# Minibinder variants against cellular retinoic acid-binding protein 1

This site on cellular retinoic acid-binding protein 1, from Acanthomorphata, posed a problem of mixed chemistry. Methionines and alanines shared a helical surface with lysine and arginine, and a nearby loop presented a phenylalanine. A binder had to cover nonpolar groups while accommodating the charges beside them.

Target sequence: MVERFVGTWQMVASENFDEFLKEIGMGMAMRKAACMVKPEMTVSVDAQDLITLTMKTSFKTKEFQFKLNEPFEGTSANDKTATIVVTLEGGKLVQKQTCEGRETTIEREIVDGKLIMTCKSGNVVATRTFQK

The starting design, a 94-residue minibinder, met the site with its second and third helices.

Starting sequence: GFERFKRRFQLDARKLKRRGVSDKIIGELFQLVEDLGVLFGFVVNKGDSAQLLMVIYDAVAKEDLEEARPESVPLLRRFFAVNRRRLLEALANS

Modelled complex:
């Protein structure tokens, strides 16, 4: 159920995120900036099952609006155009995106009341942990 | 402003290339100034502290100096010191 993800979440841990950003092609200065800030994630769902996912930092806000299983166009973490599909698989919110032929997967799941975001590209895996 | 800083930075980076600094580091310097442009716009438009941008600049400089061949280190150290002052000036005048 997508409702488990609804709310406002604060990041409390991050591992290997610099390597993930490097793998997707982000420049060194922007990687440093992204790793120095702690994002706030907000998830909401309206009466028509439209999901709004917002990632907010002190100097950037990125927002996606989508329905499950429906492809949409958005931007990657480094602001390049991507085709995105989000599915709900075994209780995980699975975001698959293709940008410039490169596939990136972002999985979100609730474990012991915390939201675990796992970012994958190539052989690189990063995790970011959020809590209410 | 930042345009002047960027032009001086790029001119200095081309001088380093002619003096044998590796193409990898030169490419990283050109990428750095593009990224600083994005961050500079954020700092001046949002009223945030210039300290964050200078912390980022210093962190990148440290990593490039650690990667550099020994013969390139004195050139790069001077490059980063001169351009650090120019960046602070650009931030102060925005």
């Amino acid at each position: 159920m997508v409702e488990r993800f609804v709310g406002t979440w604060q990041m409390v841990a991050s591992e290997n995120f610099d390597e993930f950003l490097k793998e997707i092609g982000m420049g060194m200065a922007m990687r440093k900036a992204a790793c120095m800030v702690k994002p706030e994630m907000t998830v909401s769902v309206d009466a028509q099952d439209l999901i709004t996912l917002t990632m907010k930092t002190s100097f950037k806000t990125k927002e996606f609006q989508f329905k499950l299983n429906e492809p949409f166009e958005g931007t990657s973490a480094n602001d390049k155009t991507a085709t995105i599909v989000v599915t709900l698989e075994g209780g995980k919110l699975v975001q698959k995106q293709t940008c410039e032929g490169r596939e990136t997967t972002i999985e979100r799941e609730i474990v012991d009341g915390k939201l675990i975001m796992t970012c994958k590209s190539g052989n690189v895996v990063a995790t970011r942990t959020f809590q209410k | 402003g930042f345009e002047r800083f960027k032009r001086r930075f790029q001119l200095d980076a081309r001088k380093l290339k002619r003096r044998g600094v590796s193409d990898k580091i030169i490419g990283e310097l050109f990428q750095l100034v593009e990224d600083l442009g994005v961050l500079f716009g954020f700092v001046v438009n949002k009223g945030d502290s210039a300290q964050l941008l200078m912390v980022i600049y210093d962190a990148v400089a440290k990593e490039d100096l650690e990667e550099a061949r020994p013969e390139s280190v004195p050139l790069l150290r001077r490059f980063f010191a001169v351009n650090r002052r120019r960046l602070l000036e650009a931030l102060a005048n925005s």

All structures and outcomes here were computed predictions, not measurements.

1. D35->W replaced an aspartate on binder helix 2 that lay against target A29 and M30. Per the model, it probably impaired recognition of the target severely, and the starting design remained the current lead. The variant could not be placed reliably on the target. The bulky indole may have found too little room against the target helix.

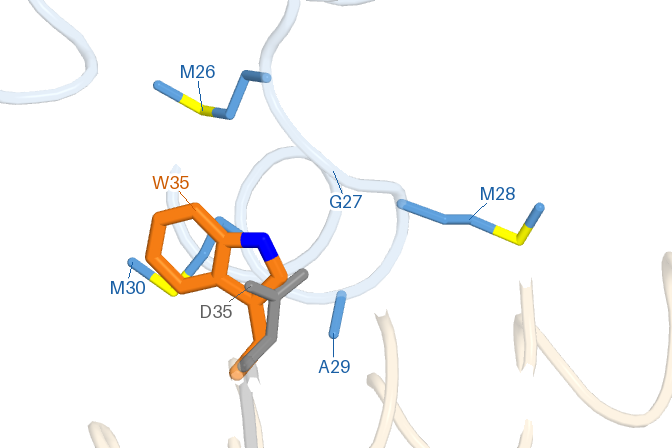
D35->W overlaid on the earlier pose, with the old side chain gray, the new one orange and target M26 through M30 blue. In every panel, a dashed line is a polar contact in that particular model; the text follows the consensus of the predictions, so the two can differ.

2. L39->G/L52->Y/E63->D changed both contact helices. Binder L39 had touched target M30, A33 and F59, L52 had met target M36, and E63 had rested on target M28 while pairing with K32. The set was expected to weaken the complex greatly. No dependable binding geometry emerged. Lost nonpolar surface, an added ring or a shorter acid could each have been responsible.

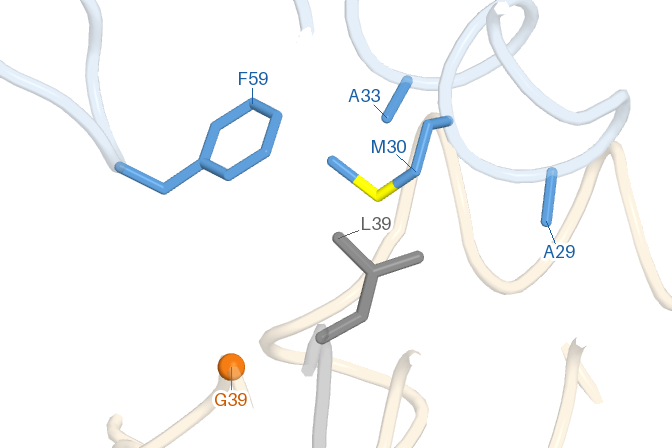
L39->G overlaid on the earlier pose, with target A29, M30, A33 and F59.

3. D64->V replaced a helix 3 aspartate that only grazed target M28. It was predicted to be favorable for binding and became the current lead. The valine packed against M28, and binder L52 gained contact with target F59. A small nonpolar side chain probably suited the methionine better than a carboxylate, which is costly to shield from water.

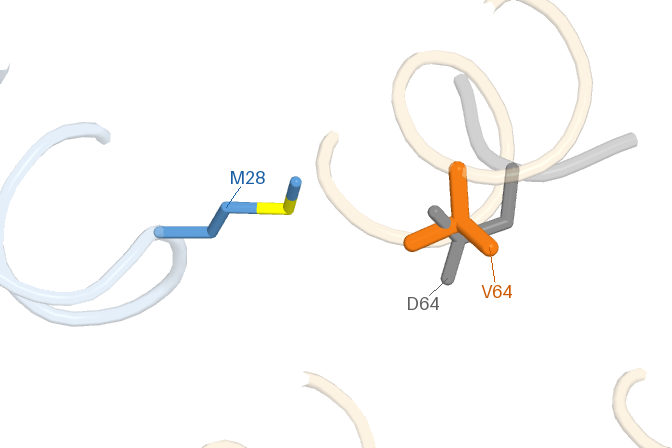
D64->V beside target M28.

4. Q31->N/L39->S/E63->W altered binder Q31, which skimmed target G27, L39, which contacted target M30 and F59, and E63, which touched target M28 and formed salt bridges with R31 and K32. Relative to the current lead, the variant was predicted to bind far worse. Its placement was uncertain, but removing both a hydrophobic contact and a complementary charge was a plausible cause.

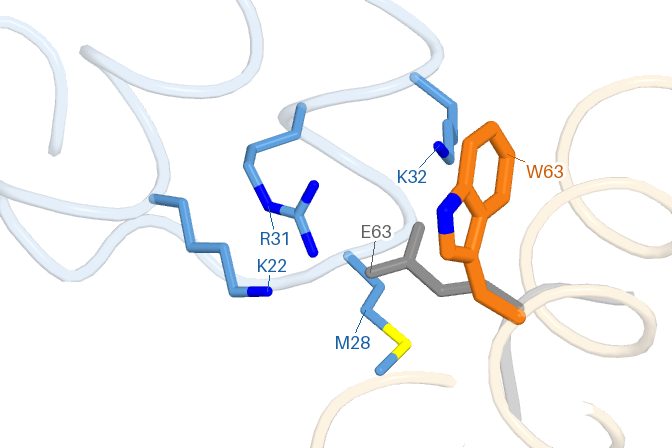
E63->W overlaid on the earlier pose, with target K22, M28, R31 and K32.

5. L32->Y exchanged a helix 2 leucine that had marginal contact with target A29. Per the model, it probably left recognition intact, and it was not carried forward. The tyrosine and binder L39 both settled against A29, while binder D35 and V60 lost contact with it. Packing around this alanine appeared to be redistributed without a net gain.

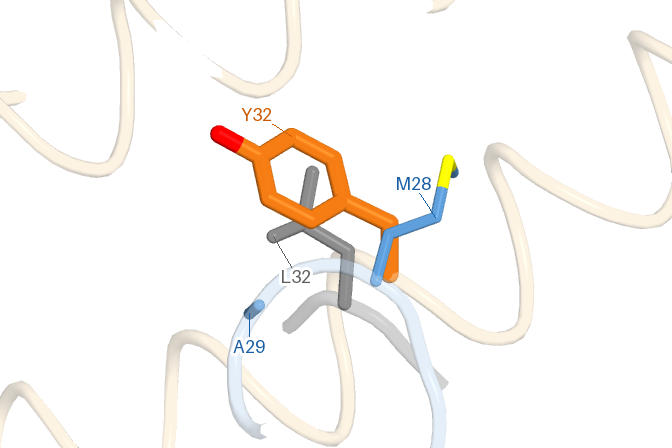
L32->Y beside target M28 and A29.

6. L39->Y put an aromatic ring on helix 2 where leucine had packed against target M30 and F59. It was expected to weaken the complex sharply. The tyrosine kept F59 and reached target A33 but lost M30. A flat ring with a polar tip probably fitted this nonpolar patch less well than the branched leucine.

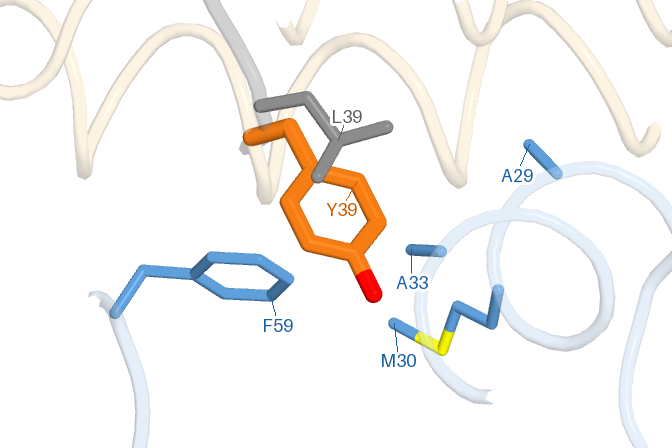
L39->Y among target A29, M30, A33 and F59.

7. E63->Y removed the helix 3 glutamate that lay on target M28 and paired with R31 and K32. It was predicted to be unfavorable for binding. Tyrosine retained the M28 contact but neither salt bridge. Binder V64 also lost target M28, although L39 gained target A29. Packing at position 63 apparently could not make up for the missing negative charge.

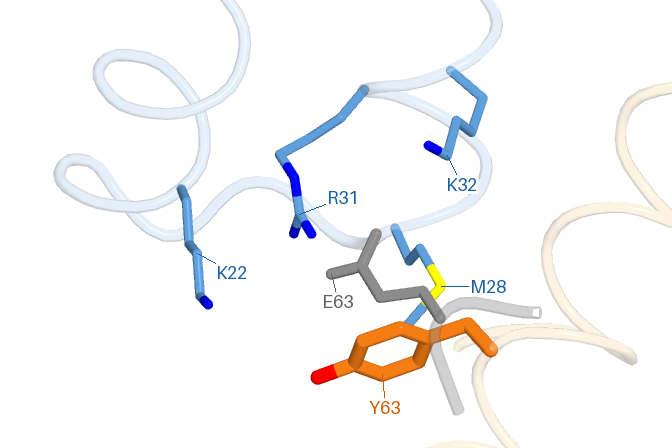
E63->Y with target K22, M28, R31 and K32.

8. V60->M lengthened a helix 3 side chain seated against target M28 and A29. Relative to the current lead, modelled binding was far worse. The methionine touched the same residues, but binder D35 lost target M30 and binder I56 lost target A29. The longer chain may have held neighboring parts of the binder away from the surface.

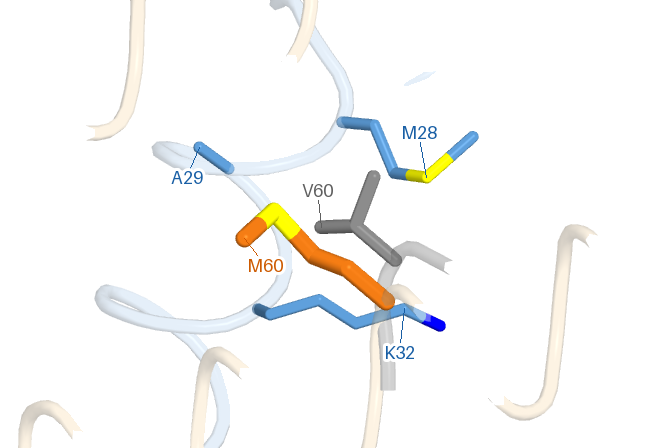
V60->M with target M28, A29 and K32.

9. D35->H/F42->W/V64->F enlarged binder D35, which had met target A29 and M30, F42, which had met target F59, and V64, which had met target M28. Per the model, the combination probably impaired recognition severely. The histidine kept only M30, the tryptophan touched target M30, F59 and K60, and the phenylalanine stayed on M28. Crowding was possible, but no single substitution could be blamed.

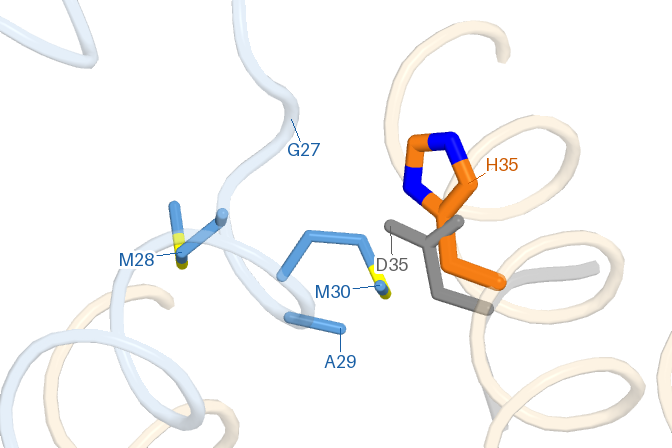
D35->H with target G27, M28, A29 and M30.

10. L32->S placed a small polar residue on helix 2 where leucine had only brushed target A29. It was expected to strengthen the complex and joined D64->V in the current lead. Serine itself scarcely reached target M28 and A29, but binder L36 now packed against target A29, and binder E63 against target K32. Since tyrosine had been tolerated here, the benefit was probably indirect, with serine letting its neighbors settle closer.

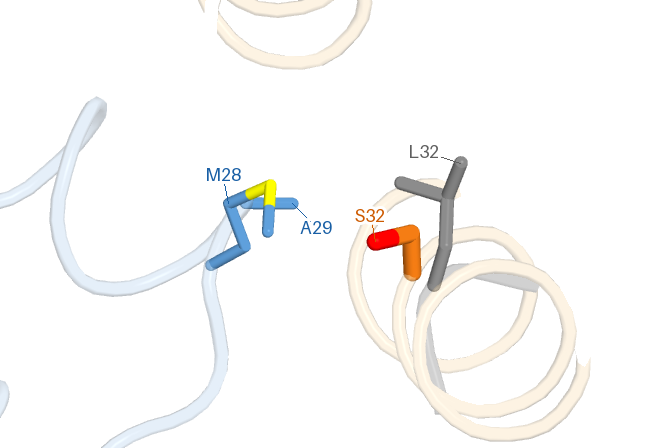
L32->S beside target M28 and A29.

11. F42->V/E63->D/V64->D changed binder F42, on target F59, and binder E63 and V64, both on target M28. E63 had also packed against target K32 and formed salt bridges with K22, R31 and K32, close to the like charge of target D18. The set was predicted to be strongly unfavorable for binding, and gave no trustworthy pose. It reversed the substitution of trial 3, though the lost ring and shortened acid may also have mattered.

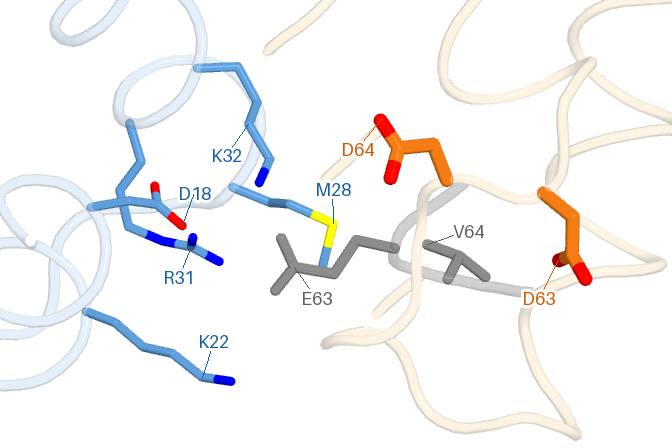
E63->D and V64->D overlaid on the earlier pose, with target D18, K22, M28, R31 and K32.

12. D48->A/V55->F/V60->D altered binder loop residue D48, at the fringe of target S58 and F59, and two helix 3 valines, V55 on target M36 and V60 on target M28 and A29. Relative to the current lead, predicted binding was far worse. The new contacts could not be assigned with confidence. Burying a charge at position 60 was one likely cost, and added bulk at 55 another.

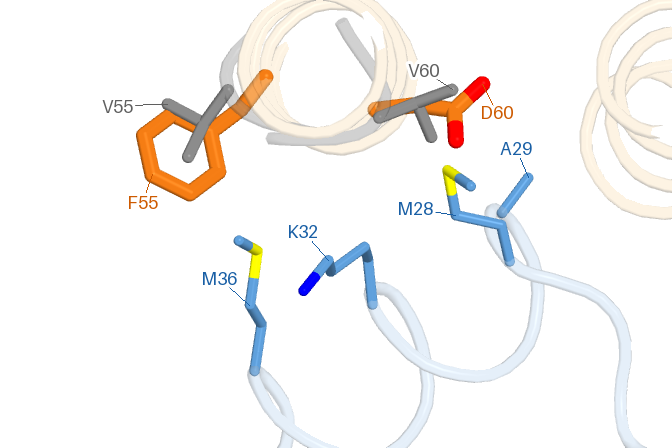
V60->D and V55->F with target M28, A29, K32 and M36.

13. L39->Y/K46->T/V64->F replaced binder L39, then touching target M30, A33 and F59, K46, just reaching target S58, and V64, on target M28. Per the model, these probably impaired recognition greatly. Tyrosine again lost M30, threonine made no lasting contact, and phenylalanine kept M28. Binder F42 gained target S58 and binder E67 paired with target K22, but binder E28 and V38 lost target M28 and M30, respectively. Trial 6 suggested that the tyrosine alone could account for such a drop.

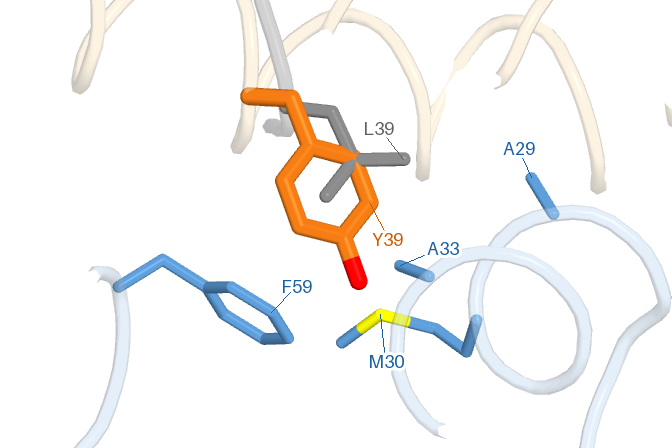
L39->Y with target A29, M30, A33 and F59.

14. Q31->M/K46->R/L52->I changed binder Q31 and K46, which lightly touched target G27 and S58, respectively, and L52, which spanned target M36 and F59. The set was expected to leave the complex about as stable, and was not retained. Methionine remained peripheral, arginine hydrogen-bonded to the S58 backbone, and isoleucine kept only M36. The gain and loss may have cancelled, or both may have been minor.

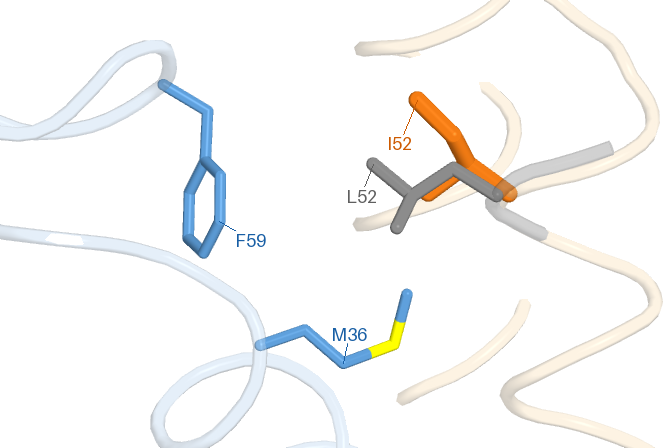
L52->I with target M36 and F59.

15. D48->E extended the binder loop aspartate that grazed target S58 and F59. It was predicted to be neutral for binding, so the current lead stood. Glutamate packed against S58, but lengthening the side chain while keeping its charge apparently offered little at this edge of the site.

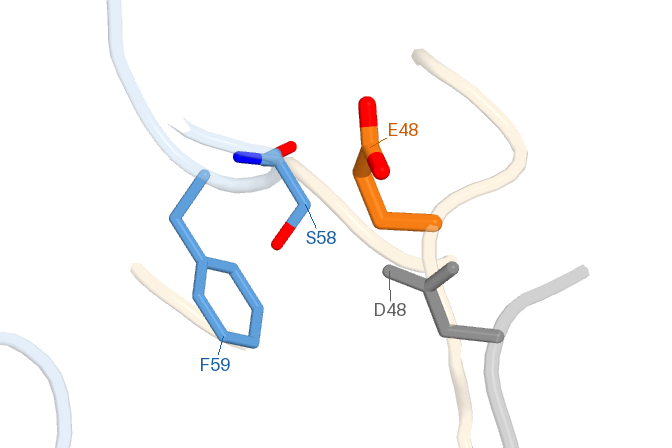
D48->E beside target S58 and F59.

16. L11->R/D48->V/V55->N changed binder L11 on helix 1, which had no consistent target contact, D48, at the edge of target S58 and F59, and V55, on target M36. Relative to the current lead, the variant was predicted to bind better, and all three substitutions were carried forward. Arginine stayed off the interface, valine packed against F59, asparagine kept M36, and binder I56 gained target K32. A nonpolar partner for F59 was a plausible explanation, although no variant isolated it.

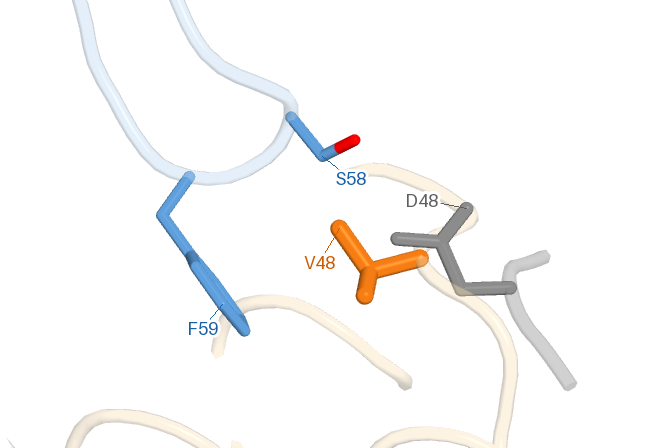
D48->V beside target S58 and F59.

17. E28->M/S32->F/D35->I made helix 2 more hydrophobic. Binder E28 had rested on target M28, S32 had skimmed target M28 and A29, and D35 had contacted target M30. Per the model, the set probably impaired recognition severely. The new methionine kept target M28, phenylalanine met A29, isoleucine covered A29 and M30, and binder V60 gained target K32. However, binder V38 lost target M30, and L39 lost target M30 and A33. The added bulk may have displaced more valuable packing farther along the helix.

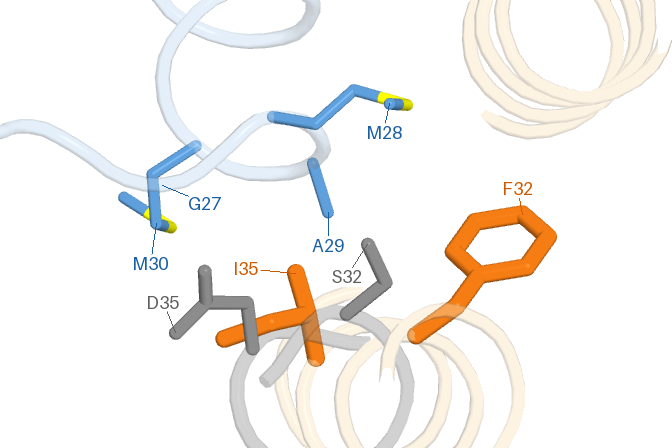
D35->I and S32->F with target G27, M28, A29 and M30.

The best design overall came from trial 16. It carried L11->R/L32->S/D48->V/V55->N/D64->V and was predicted to bind far better than the start, with a confidently modelled interface.

Final sequence: GFERFKRRFQRDARKLKRRGVSDKIIGELFQSVEDLGVLFGFVVNKGVSAQLLMNIYDAVAKEVLEEARPESVPLLRRFFAVNRRRLLEALANS

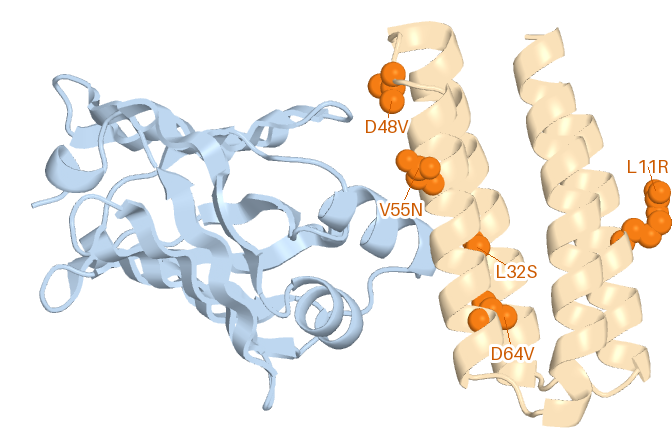
The final complex, with the target pale blue, the binder pale orange and side chains that differ from the start as orange spheres.

For this target, the predictions favored closely fitted nonpolar side chains with an acid beside them. Leucine at binder position 39 covered target M30, A33 and F59, while compact valines at 60 and 64 covered target M28. Glutamate at 63 complemented target R31 and K32, despite lying near target D18. Single substitutions supported those choices, as well as a small serine at 32. Binder F42, V48 and L52 surrounded target F59, and binder I56 lay across target A29, K32 and A33, but their individual contributions were not established.

The predictions argued against tyrosine at binder positions 39 or 63, methionine at 60, aspartate at 64 and tryptophan at 35, where every variant that replaced the aspartate fared far worse. Larger side chains often kept or added contacts of their own while their neighbors lost others, so the modelled preference was for extra nonpolar contact only where it preserved the existing packing and charge pairing.